The target is small ribosomal subunit protein bS20, from the Terrabacteria group.

Target sequence: MANTKSAIKRVQIAERNRLRNKAYSSAVKTLMKKYFSTLEAYAANPTPELKQEVQQRMSAAYSKIDRAVKRGVLHRNNGARKKSRLAKQLKQYEMAKTSG

Starting nanobody, numbered sequentially along the chain: QVQLQESGGGLVQPGGSLTLSCAASGYTSSLLVTGWFRQAPGKENEGVAAIDIDSGDATYADSVKGRFTISRDNAKDTVYLRMNSLKPEDTAIYYCASVRLDLSTGELDTYWGQGTQVTVSS

Here is the predicted structure of the unmutated complex.
């Protein structure tokens, strides 16, 4: 006898994995936004606390990008471009500080 | 946690229309994507449509393209599936599911509703 609860459980497990894969691109965008927002705050008020947060946000974004590439959700070249964008923004801030 | 509640299912004649709703409550601020899935007796489950909550970008199964539209209203934390030109083959229990990003851990969590029945019969 088929059990309706058992059928629902099988659907949830399989579709959780498919949905989780679809969510990786959105998660990368969210984590990159958090990094850029934090970097702007740090540029305006360079405290040790904000410097630590910038580093944490960069690491989180890099990790999620790598996971997205590994799962095949994000092409390797697209992942590299996104990481390069994160690094470029930090470099541009560092260049601006040394000129002022 | 996140709770999802589907509504809008029912009995409809072939060629008719229904709109399903998936209302989210709880910790909804980090929801990333929401999808609709269906399970008909004797068939494998099928992803129907999914939407990125922030961008509104949508994807669809080939079997429903041109007939179904997924949308969201972020002010109400609700995702909709508008189903037009319904066929007997669309008869199923429809489930919504949503994926949340936990910003403190970086983990993705998936939440499911209980399902709503759609029956297309003359």
């Amino acid at each position: 006898m088929a059990n309706t609860k058992s059928a629902i459980k099988r659907v949830q497990i399989a579709e959780r994995n498919r949905l989780r894969n679809k969510a990786y691109s959105s998660a990368v965008k969210t984590l990159m936004k958090k990094y850029f927002s934090t970097l702007e705050a740090y540029a305006a008020n360079p405290t040790p606390e904000l410097k630590q947060e910038v580093q944490q946000r960069m690491s989180a974004a890099y990790s999620k990008i790598d996971r997205a590439v590994k799962r095949g959700v994000l092409h390797r070249n697209n992942g590299a471009r996104k990481k390069s964008r994160l690094a470029k923004q930090l470099k541009q801030y560092e260049m601006a500080k040394t000129s002022g | 946690q996140v709770q999802l509640q589907e509504s809008g299912g029912g009995l409809v004649q072939p060629g008719g229309s229904l709109t399903l709703s998936c209302a989210a409550s709880g910790y909804t601020s980090s929801l990333l994507v929401t999808g609709w899935f269906r399970q008909a007796p004797g068939k494998e489950n099928e992803g129907v449509a999914a939407i990125d909550i922030d961008s509104g970008d949508a994807t669809y199964a080939d079997s429903v393209k041109g007939r179904f539209t997924i949308s969201r209203d972020n002010a109400k934390d609700t995702v909709y599936l508008r189903m037009n030109s319904l066929k007997p083959e669309d008869t199923a229990i429809y489930y919504c599911a949503s994926v949340r990003l936990d910003l403190s851990t970086g983990e993705l969590d998936t939440y499911w509703g209980q399902g709503t029945q759609v029956t297309v019969s003359s």

All structures here are modeled rather than measured, so every effect on binding is a prediction.

## Mutant 1: positions 97 and 110

The first mutant has leucine in place of Ala97 and lysine in place of Thr110, both in CDR3. Ala97 grazes the target's Leu19, and Thr110 rests against its Arg16. The predicted strength of binding shrinks sharply, and the starting design remains the baseline. No reliable pose emerges. Lysine may repel Arg16, or leucine may crowd a tight space.

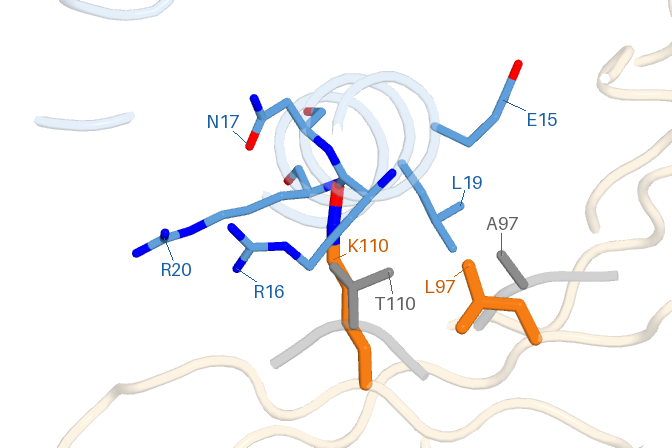
Lysine in place of Thr110 and leucine in place of Ala97 near target Arg16, Leu19 and Arg20, with old side chains gray, new ones orange and target residues blue. The close-ups each come from a single predicted structure, whose polar contacts are dashed; the text goes by what most predictions agree on, which may be fewer bonds.

## Mutant 2: positions 99 and 108

CDR3 takes serine in place of Val99, which packs against target Leu19 and Ala23, and threonine in place of Leu108, which meets target Tyr24. The pair is predicted to leave the nanobody far less able to bind, and is dropped. The complex cannot be modeled with confidence. Both substitutions are smaller and more polar, so lost hydrophobic packing is a likely cause.

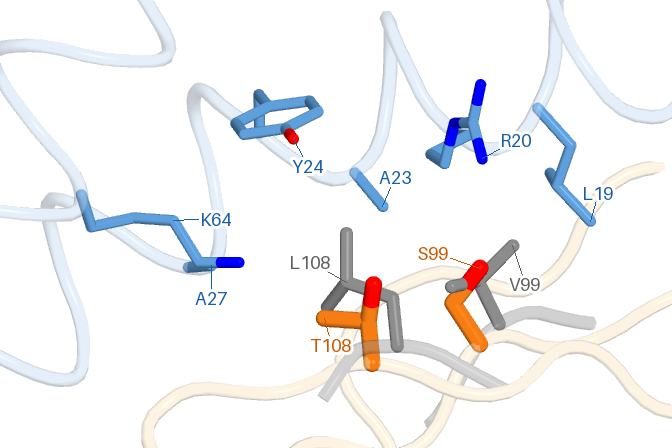
Serine in place of Val99 and threonine in place of Leu108, with target Leu19, Ala23 and Tyr24.

## Mutant 3: position 52

CDR2 receives arginine in place of Asp52, a hydrogen-bond partner of target Ser26. In the model this seems to hurt binding badly, so aspartate stays. No dependable pose is found. A long, positive side chain probably suits this spot poorly, with the target's Lys29 nearby.

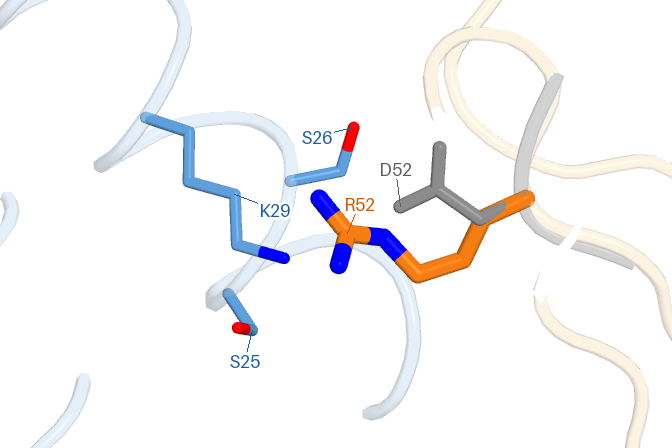
Arginine in place of Asp52, overlaid on the baseline pose, with target Ser25, Ser26 and Lys29.

## Mutant 4: position 59

This mutant carries isoleucine in place of Thr59, a CDR2 residue hydrogen-bonded to target Lys22. Computed binding weakens, and the baseline stands. Isoleucine still lies against Lys22 but has no hydroxyl, and nonpolar contact apparently does not make up for the bond.

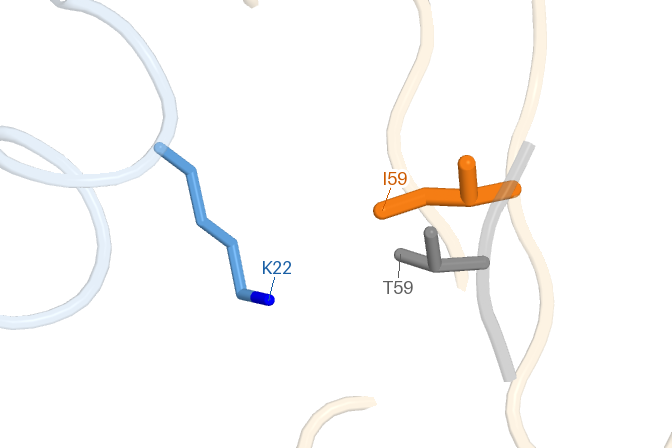
Isoleucine in place of Thr59 beside target Lys22.

## Mutant 5: positions 32 and 110

The substitutions are tryptophan in place of Leu32 in CDR1 and tyrosine in place of Thr110. Leu32 covers target Ala23, Ser26 and Ala27, while Thr110 meets target Arg16. The mutant is expected to be much less able to bind and is set aside. Its pose is uncertain. The small target side chains under Leu32 suggest a close fit with little room for tryptophan, though tyrosine may share the blame.

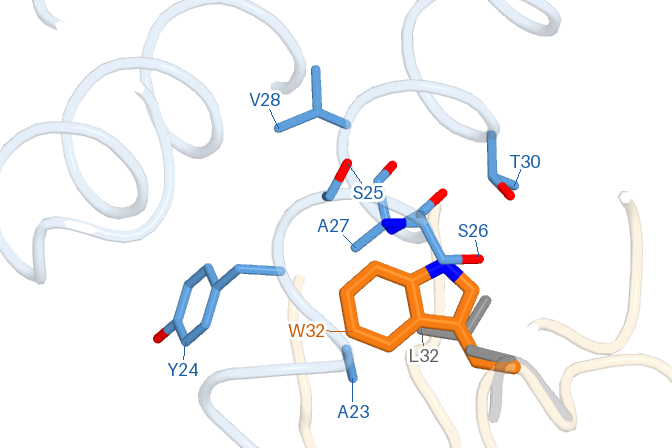
Tryptophan in place of Leu32, overlaid on the baseline pose, with target Ala23, Ser26 and Ala27.

## Mutant 6: positions 54 and 101

CDR2 has tyrosine in place of Asp54, which forms a salt bridge with target Lys33. CDR3 has isoleucine in place of Leu101, which contacts target Thr30 and Leu31. The pair seems binding-neutral in the model and is not adopted. Tyr54 only brushes target Thr30, Ile101 meets target Ala27 and Leu31, and the backbone of binder Leu103 gains a hydrogen bond to target Arg57. Isoleucine plausibly preserves the hydrophobic contact that leucine supplies.

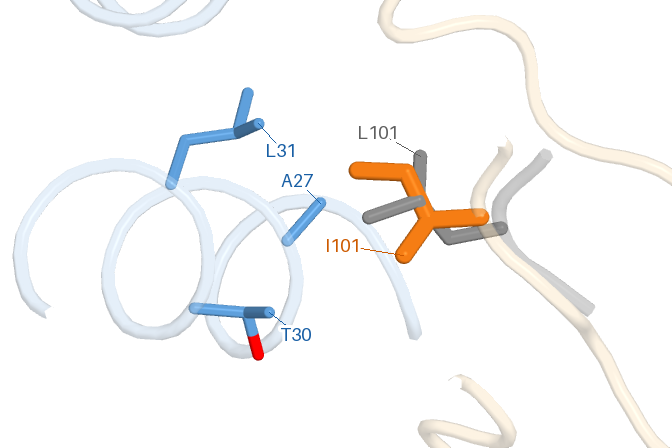
Isoleucine in place of Leu101, with target Ala27, Thr30 and Leu31.

## Mutant 7: position 54

Tyrosine in place of Asp54 now appears alone, again removing the partner of target Lys33. Predicted binding strength holds steady, and the baseline is unchanged. Tyr54 makes no lasting contact, so the salt bridge appears dispensable. This also suggests that isoleucine at 101 is roughly neutral in the previous mutant.

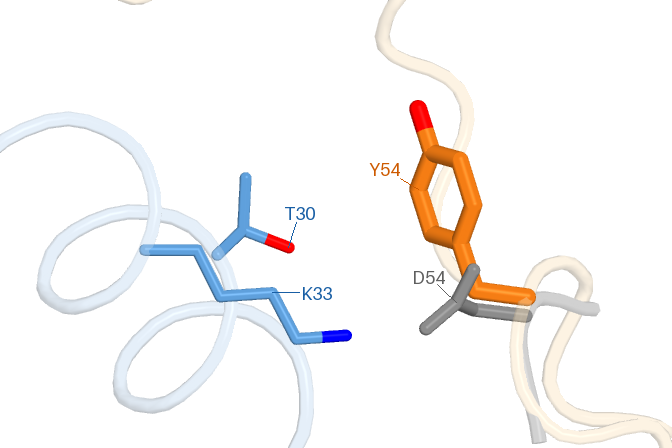
Tyrosine in place of Asp54, with target Thr30 and Lys33.

## Mutant 8: positions 32, 33 and 103

This mutant combines histidine in place of Leu32, glutamine in place of Val33 and tryptophan in place of Leu103. The original CDR1 pair covers target Leu19, Ala23, Ser26 and Ala27, and Leu103 leans on target Lys34. The combination is predicted to leave the nanobody far less able to bind, and is discarded. No convincing pose forms. Polar groups on a largely hydrophobic patch could explain this, as could the bulk of tryptophan.

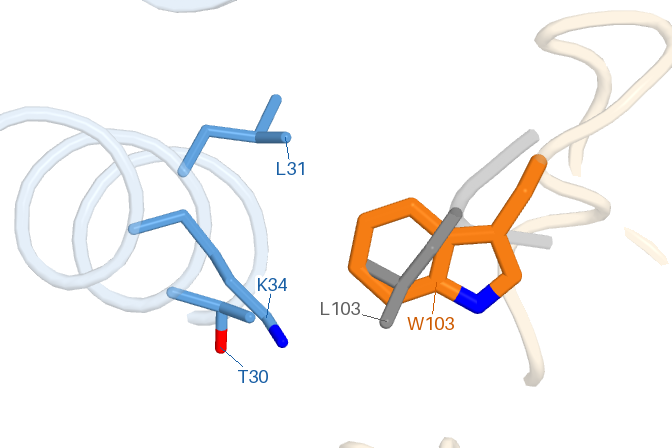
Tryptophan in place of Leu103, overlaid on the baseline pose, with target Thr30, Leu31 and Lys34.

## Mutant 9: positions 101 and 108

CDR3 takes valine in place of Leu101 and phenylalanine in place of Leu108. The leucines contact target Thr30 and Leu31, and target Tyr24, respectively. Modeled binding seems unaffected, so both leucines stay. Val101 holds only Leu31, while Phe108 spreads over target Arg20, Ala23, Tyr24, Ala27 and Lys64. The Leu103 backbone again bonds to target Arg57. A gain at one site may offset a loss at the other, or both may simply be tolerated.

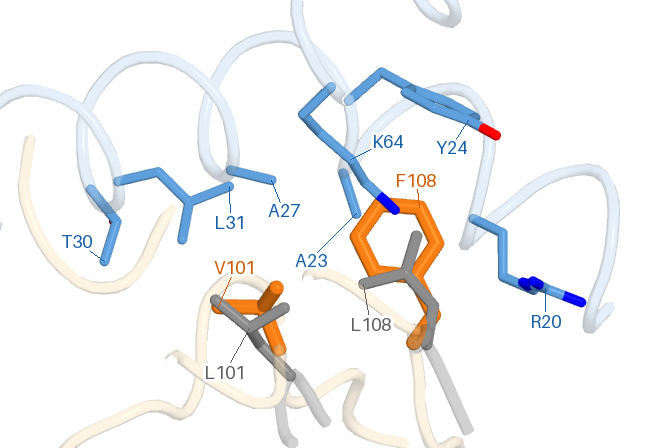
Phenylalanine in place of Leu108 and valine in place of Leu101, with target Arg20, Tyr24, Leu31 and Lys64.

## Mutant 10: position 108

The sole substitution is valine in place of Leu108, the residue against target Tyr24. Computed binding strength falls steeply, and leucine is retained. Valine touches target Arg20 instead, and binder Thr59 loses its bond to target Lys22. Reach seems to matter: leucine and phenylalanine extend to Tyr24, whereas valine and the similarly short threonine both occur in mutants that fare badly.

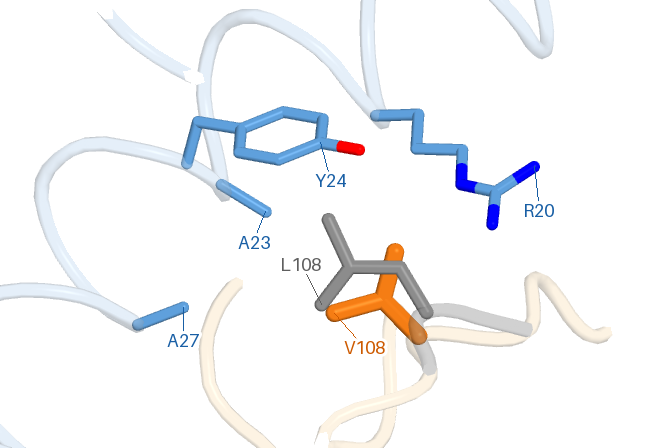
Valine in place of Leu108, with target Arg20, Ala23, Tyr24 and Ala27.

## Mutant 11: positions 32, 52 and 103

Here the nanobody has threonine in place of Leu32, asparagine in place of Asp52 and glutamate in place of Leu103. The originals cover target Ala23, Ser26 and Ala27, hydrogen-bond to Ser26, and lean on Lys34, respectively. The mutant is expected to be less able to bind and is not kept.

Glu103 contacts target Thr30, forms a salt bridge with Lys34 and bonds through its backbone to Arg57. However, Thr32 keeps only Ser26, Asn52 hardly reaches it, and the Thr59 bond to target Lys22 disappears. These losses probably outweigh the new charge pair.

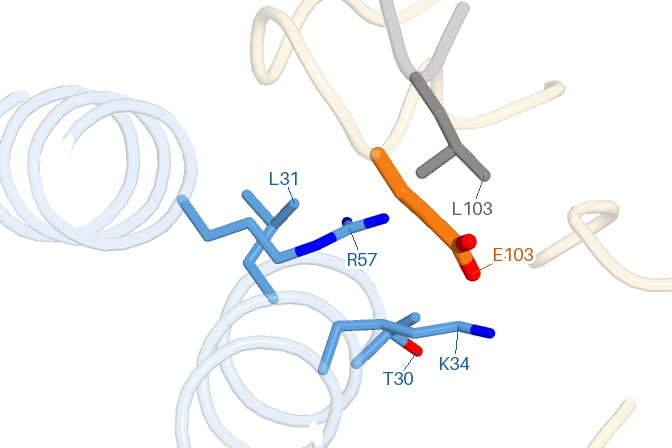
Glutamate in place of Leu103, with target Thr30, Lys34 and Arg57.

## Mutant 12: position 106

CDR3 receives valine in place of Gly106, whose backbone hydrogen-bonds to target Lys64. In the model this seems to help binding, and the mutant becomes the baseline. Valine keeps the bond and adds packing against target Ala60 and Lys64, probably filling space that glycine leaves empty. Elsewhere, target Lys22 gains contact with binder Val33 and a salt bridge with binder Asp57, but loses its bond to Thr59. Binder Thr110 slips off target Arg16.

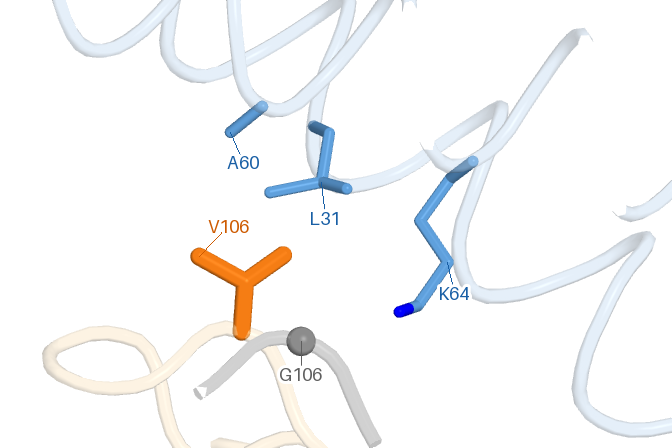
Valine in place of Gly106, with target Leu31, Ala60 and Lys64.

## Mutant 13: positions 99 and 107

The substitutions are tyrosine in place of Val99, which sits on target Leu19 and Ala23, and aspartate in place of Glu107, which skims target Arg67. Predicted binding weakens, so neither is carried forward here. Tyr99 adds contact with target Arg20 and Asp107 forms a salt bridge with Arg67, while binder Asp57 loses its bridge to target Lys22. These contacts do not clearly explain the decline.

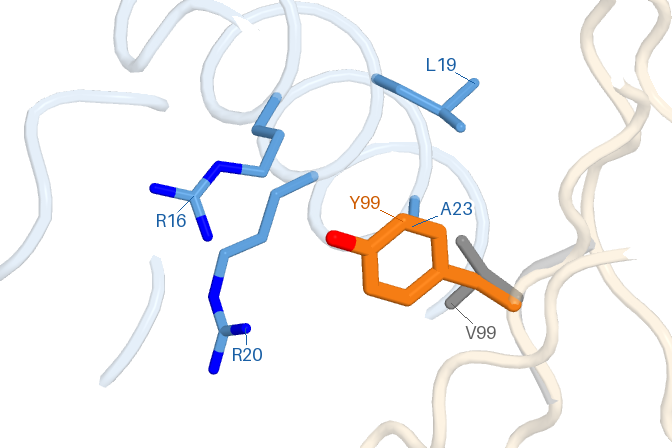
Tyrosine in place of Val99, with the baseline overlaid on the new pose, near target Leu19, Arg20 and Ala23.

## Mutant 14: positions 30, 104 and 107

This mutant has tyrosine in place of Ser30 in CDR1, with arginine in place of Ser104 and aspartate in place of Glu107 in CDR3. Neither serine has a stable target contact, and Glu107 only skims target Arg67. The trio is predicted to leave the nanobody better able to bind, and all three enter the baseline.

Binder Tyr30 lies against target Thr30 and hydrogen-bonds to Lys34. Arg104 finds no regular partner, Asp107 grazes target Lys64, and the bridge from binder Asp57 to target Lys22 is lost. Tyrosine's reach offers the most visible explanation, but its effect is not isolated.

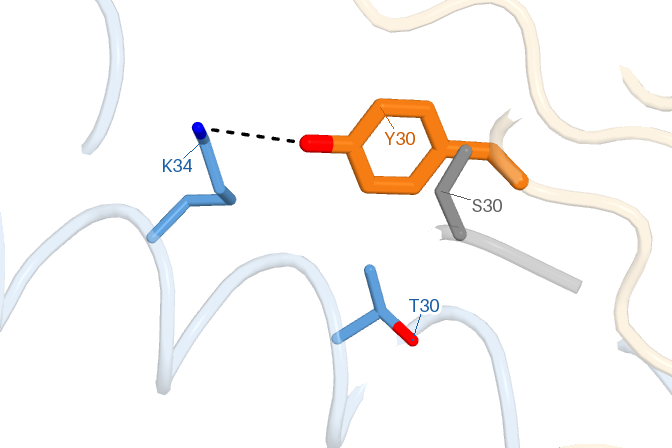
Tyrosine in place of Ser30, with target Thr30 and Lys34.

## Mutant 15: position 106

The substitution is threonine in place of Val106, which now contacts target Leu31, Ala60 and Lys64 and bonds to Lys64 through its backbone. It seems binding-neutral in the model, and valine stays. Threonine retains Leu31, Ala60 and the backbone bond, although binder Ala50 loses contact with target Lys22. A small branched shape may matter more here than a fully nonpolar surface.

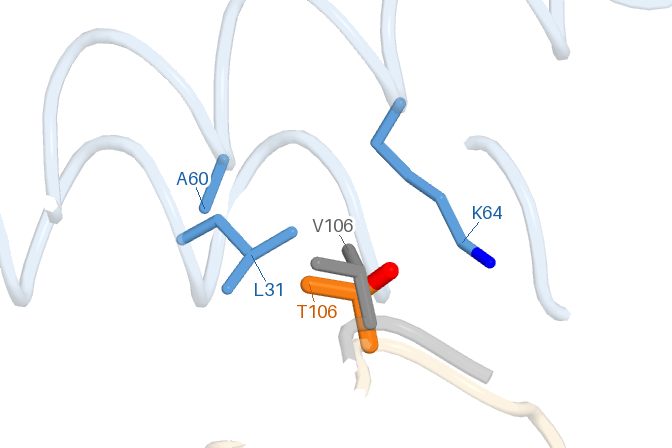
Threonine in place of Val106, with target Leu31, Ala60 and Lys64.

## Mutant 16: positions 30, 52 and 106

Threonine in place of Val106 returns, with glycine in place of Tyr30 and glutamate in place of Asp52. In the baseline, Val106 meets target Leu31, Ala60 and Lys64, Tyr30 engages target Thr30 and Lys34, and Asp52 bonds to target Ser26. Computed binding strength persists, and the baseline stands.

Gly30 has no stable contact, and Thr106 keeps Leu31 and its backbone bond. Glu52 holds Ser26 and adds a salt bridge to target Lys29. That bridge may compensate for the missing tyrosine, or the tyrosine may contribute less than its contacts suggest.

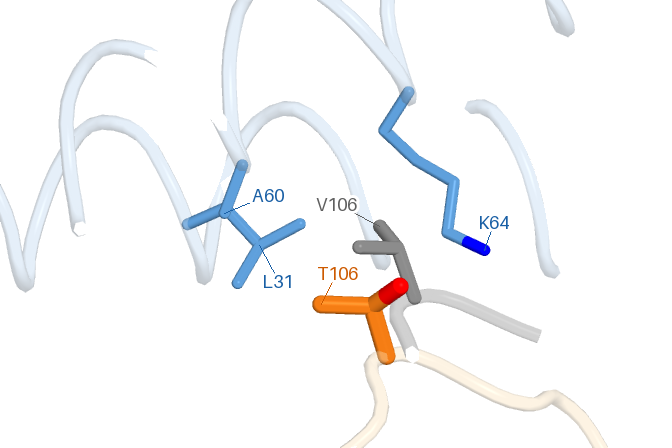
Threonine in place of Val106 in the triple mutant, with target Leu31, Ala60 and Lys64.

## Mutant 17: positions 99 and 110

CDR3 has tyrosine in place of Val99, which covers target Leu19 and Ala23, and valine in place of Thr110, which now only brushes target Arg20. The mutant is expected to be better able to bind and becomes the baseline.

Tyr99 spans target Leu19, Arg20 and Ala23, while Val110 has no consistent contact. Target Arg67 gains a salt bridge with Asp107 and a hydrogen bond with the Thr105 backbone. Binder Asn45 leaves target Val11, and binder Leu103 loosens from target Lys34. Tyr99 makes the same contacts in mutant 13, so any benefit probably depends on the accompanying residues.

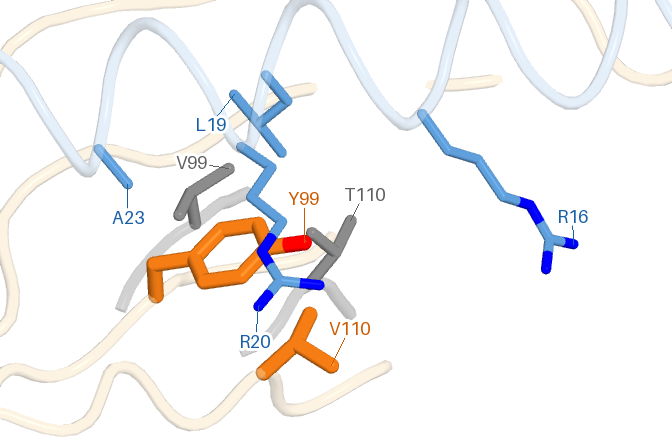
Tyrosine in place of Val99 and valine in place of Thr110, with target Arg16, Leu19, Arg20 and Ala23.

## Mutant 18: positions 35, 99 and 105

This mutant carries tyrosine in place of Gly35, glutamine in place of Tyr99 and asparagine in place of Thr105. Gly35, in CDR1, grazes target Leu19, Tyr99 covers target Leu19, Arg20 and Ala23, and the Thr105 backbone bonds to target Arg67. Modeled binding seems to suffer heavily, and none is kept. No trustworthy pose remains. A ring at 35 may crowd Leu19, and glutamine, like serine earlier, may be too polar for position 99.

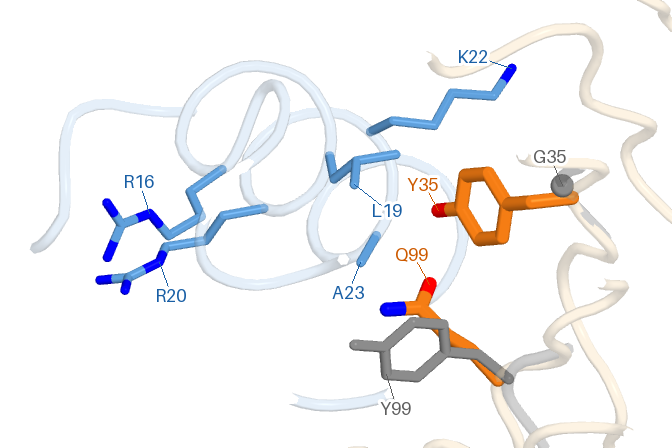
Glutamine in place of Tyr99 and tyrosine in place of Gly35, with target Leu19, Arg20, Lys22 and Ala23.

## Mutant 19: positions 101 and 103

CDR3 takes phenylalanine in place of both Leu101 and Leu103. Leu101 packs against target Ala27, Thr30 and Leu31, while Leu103 lightly touches target Leu31, Lys34 and Arg57. Predicted binding strength drops sharply, and the leucines remain. The pose cannot be placed reliably. Two rigid rings may overfill this region, though either one could be responsible.

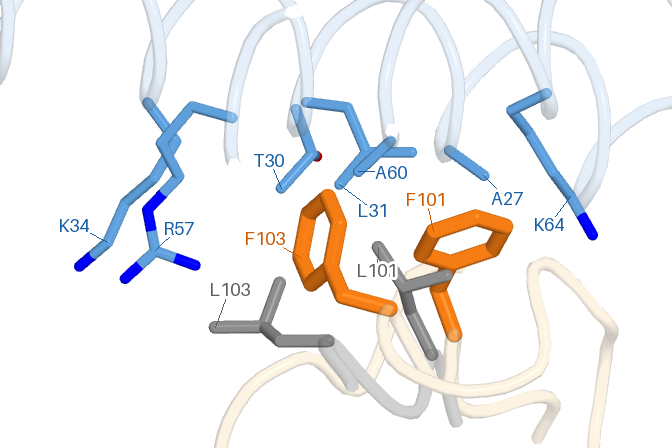
Phenylalanine in place of Leu101 and Leu103, overlaid on the baseline pose, with target Ala27, Leu31, Lys34 and Arg57.

## The resulting design

Mutant 17 is the best overall, with a confidently modeled interface and far better predicted binding than the start. It carries Tyr30, Tyr99, Arg104, Val106, Asp107 and Val110.

Final sequence: QVQLQESGGGLVQPGGSLTLSCAASGYTSYLLVTGWFRQAPGKENEGVAAIDIDSGDATYADSVKGRFTISRDNAKDTVYLRMNSLKPEDTAIYYCASYRLDLRTVDLDVYWGQGTQVTVSS

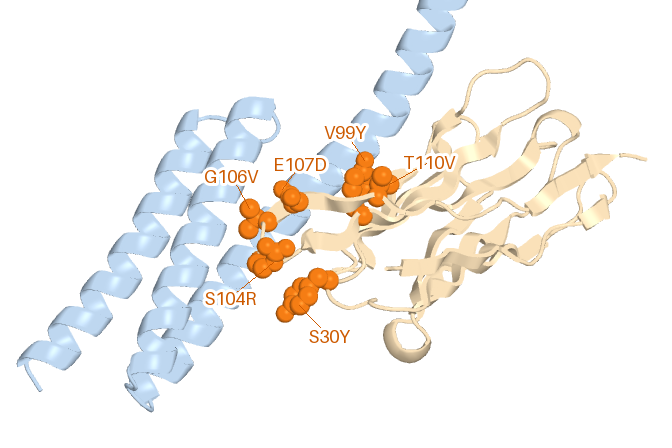
The whole final complex, with the target pale blue, the binder pale orange and side chains that differ from the start as orange spheres.

## What this target wants

The predictions favor hydrophobic coverage of the target's helical face from Leu19 to Leu31, supplied by binder positions 32, 33, 99, 101 and 108. Leucine and valine suit 32 and 33. Position 99 takes valine or, in a suitable background, tyrosine. Position 101 accepts leucine, isoleucine or valine, and 108 needs enough length to reach target Tyr24, as leucine and phenylalanine have. The clearest single gain comes from valine at 106, near target Ala60 and Lys64, and threonine serves about as well.

Around this core, the models favor an acidic residue at binder position 52 for target Ser26. The best design also pairs Asp107 with target Arg67 and Tyr30 with target Lys34, though neither contact is shown to be essential. The salt bridge from binder Asp54 appears optional.

The predictions argue most directly against arginine at 52, valine at 108 and, in the starting design, isoleucine at 59. With less certainty, because these changes come in combinations, they disfavor polar residues at 32, 33 and 99, large aromatics at 32, 35, 101 and 103, leucine at 97, and lysine or tyrosine at 110.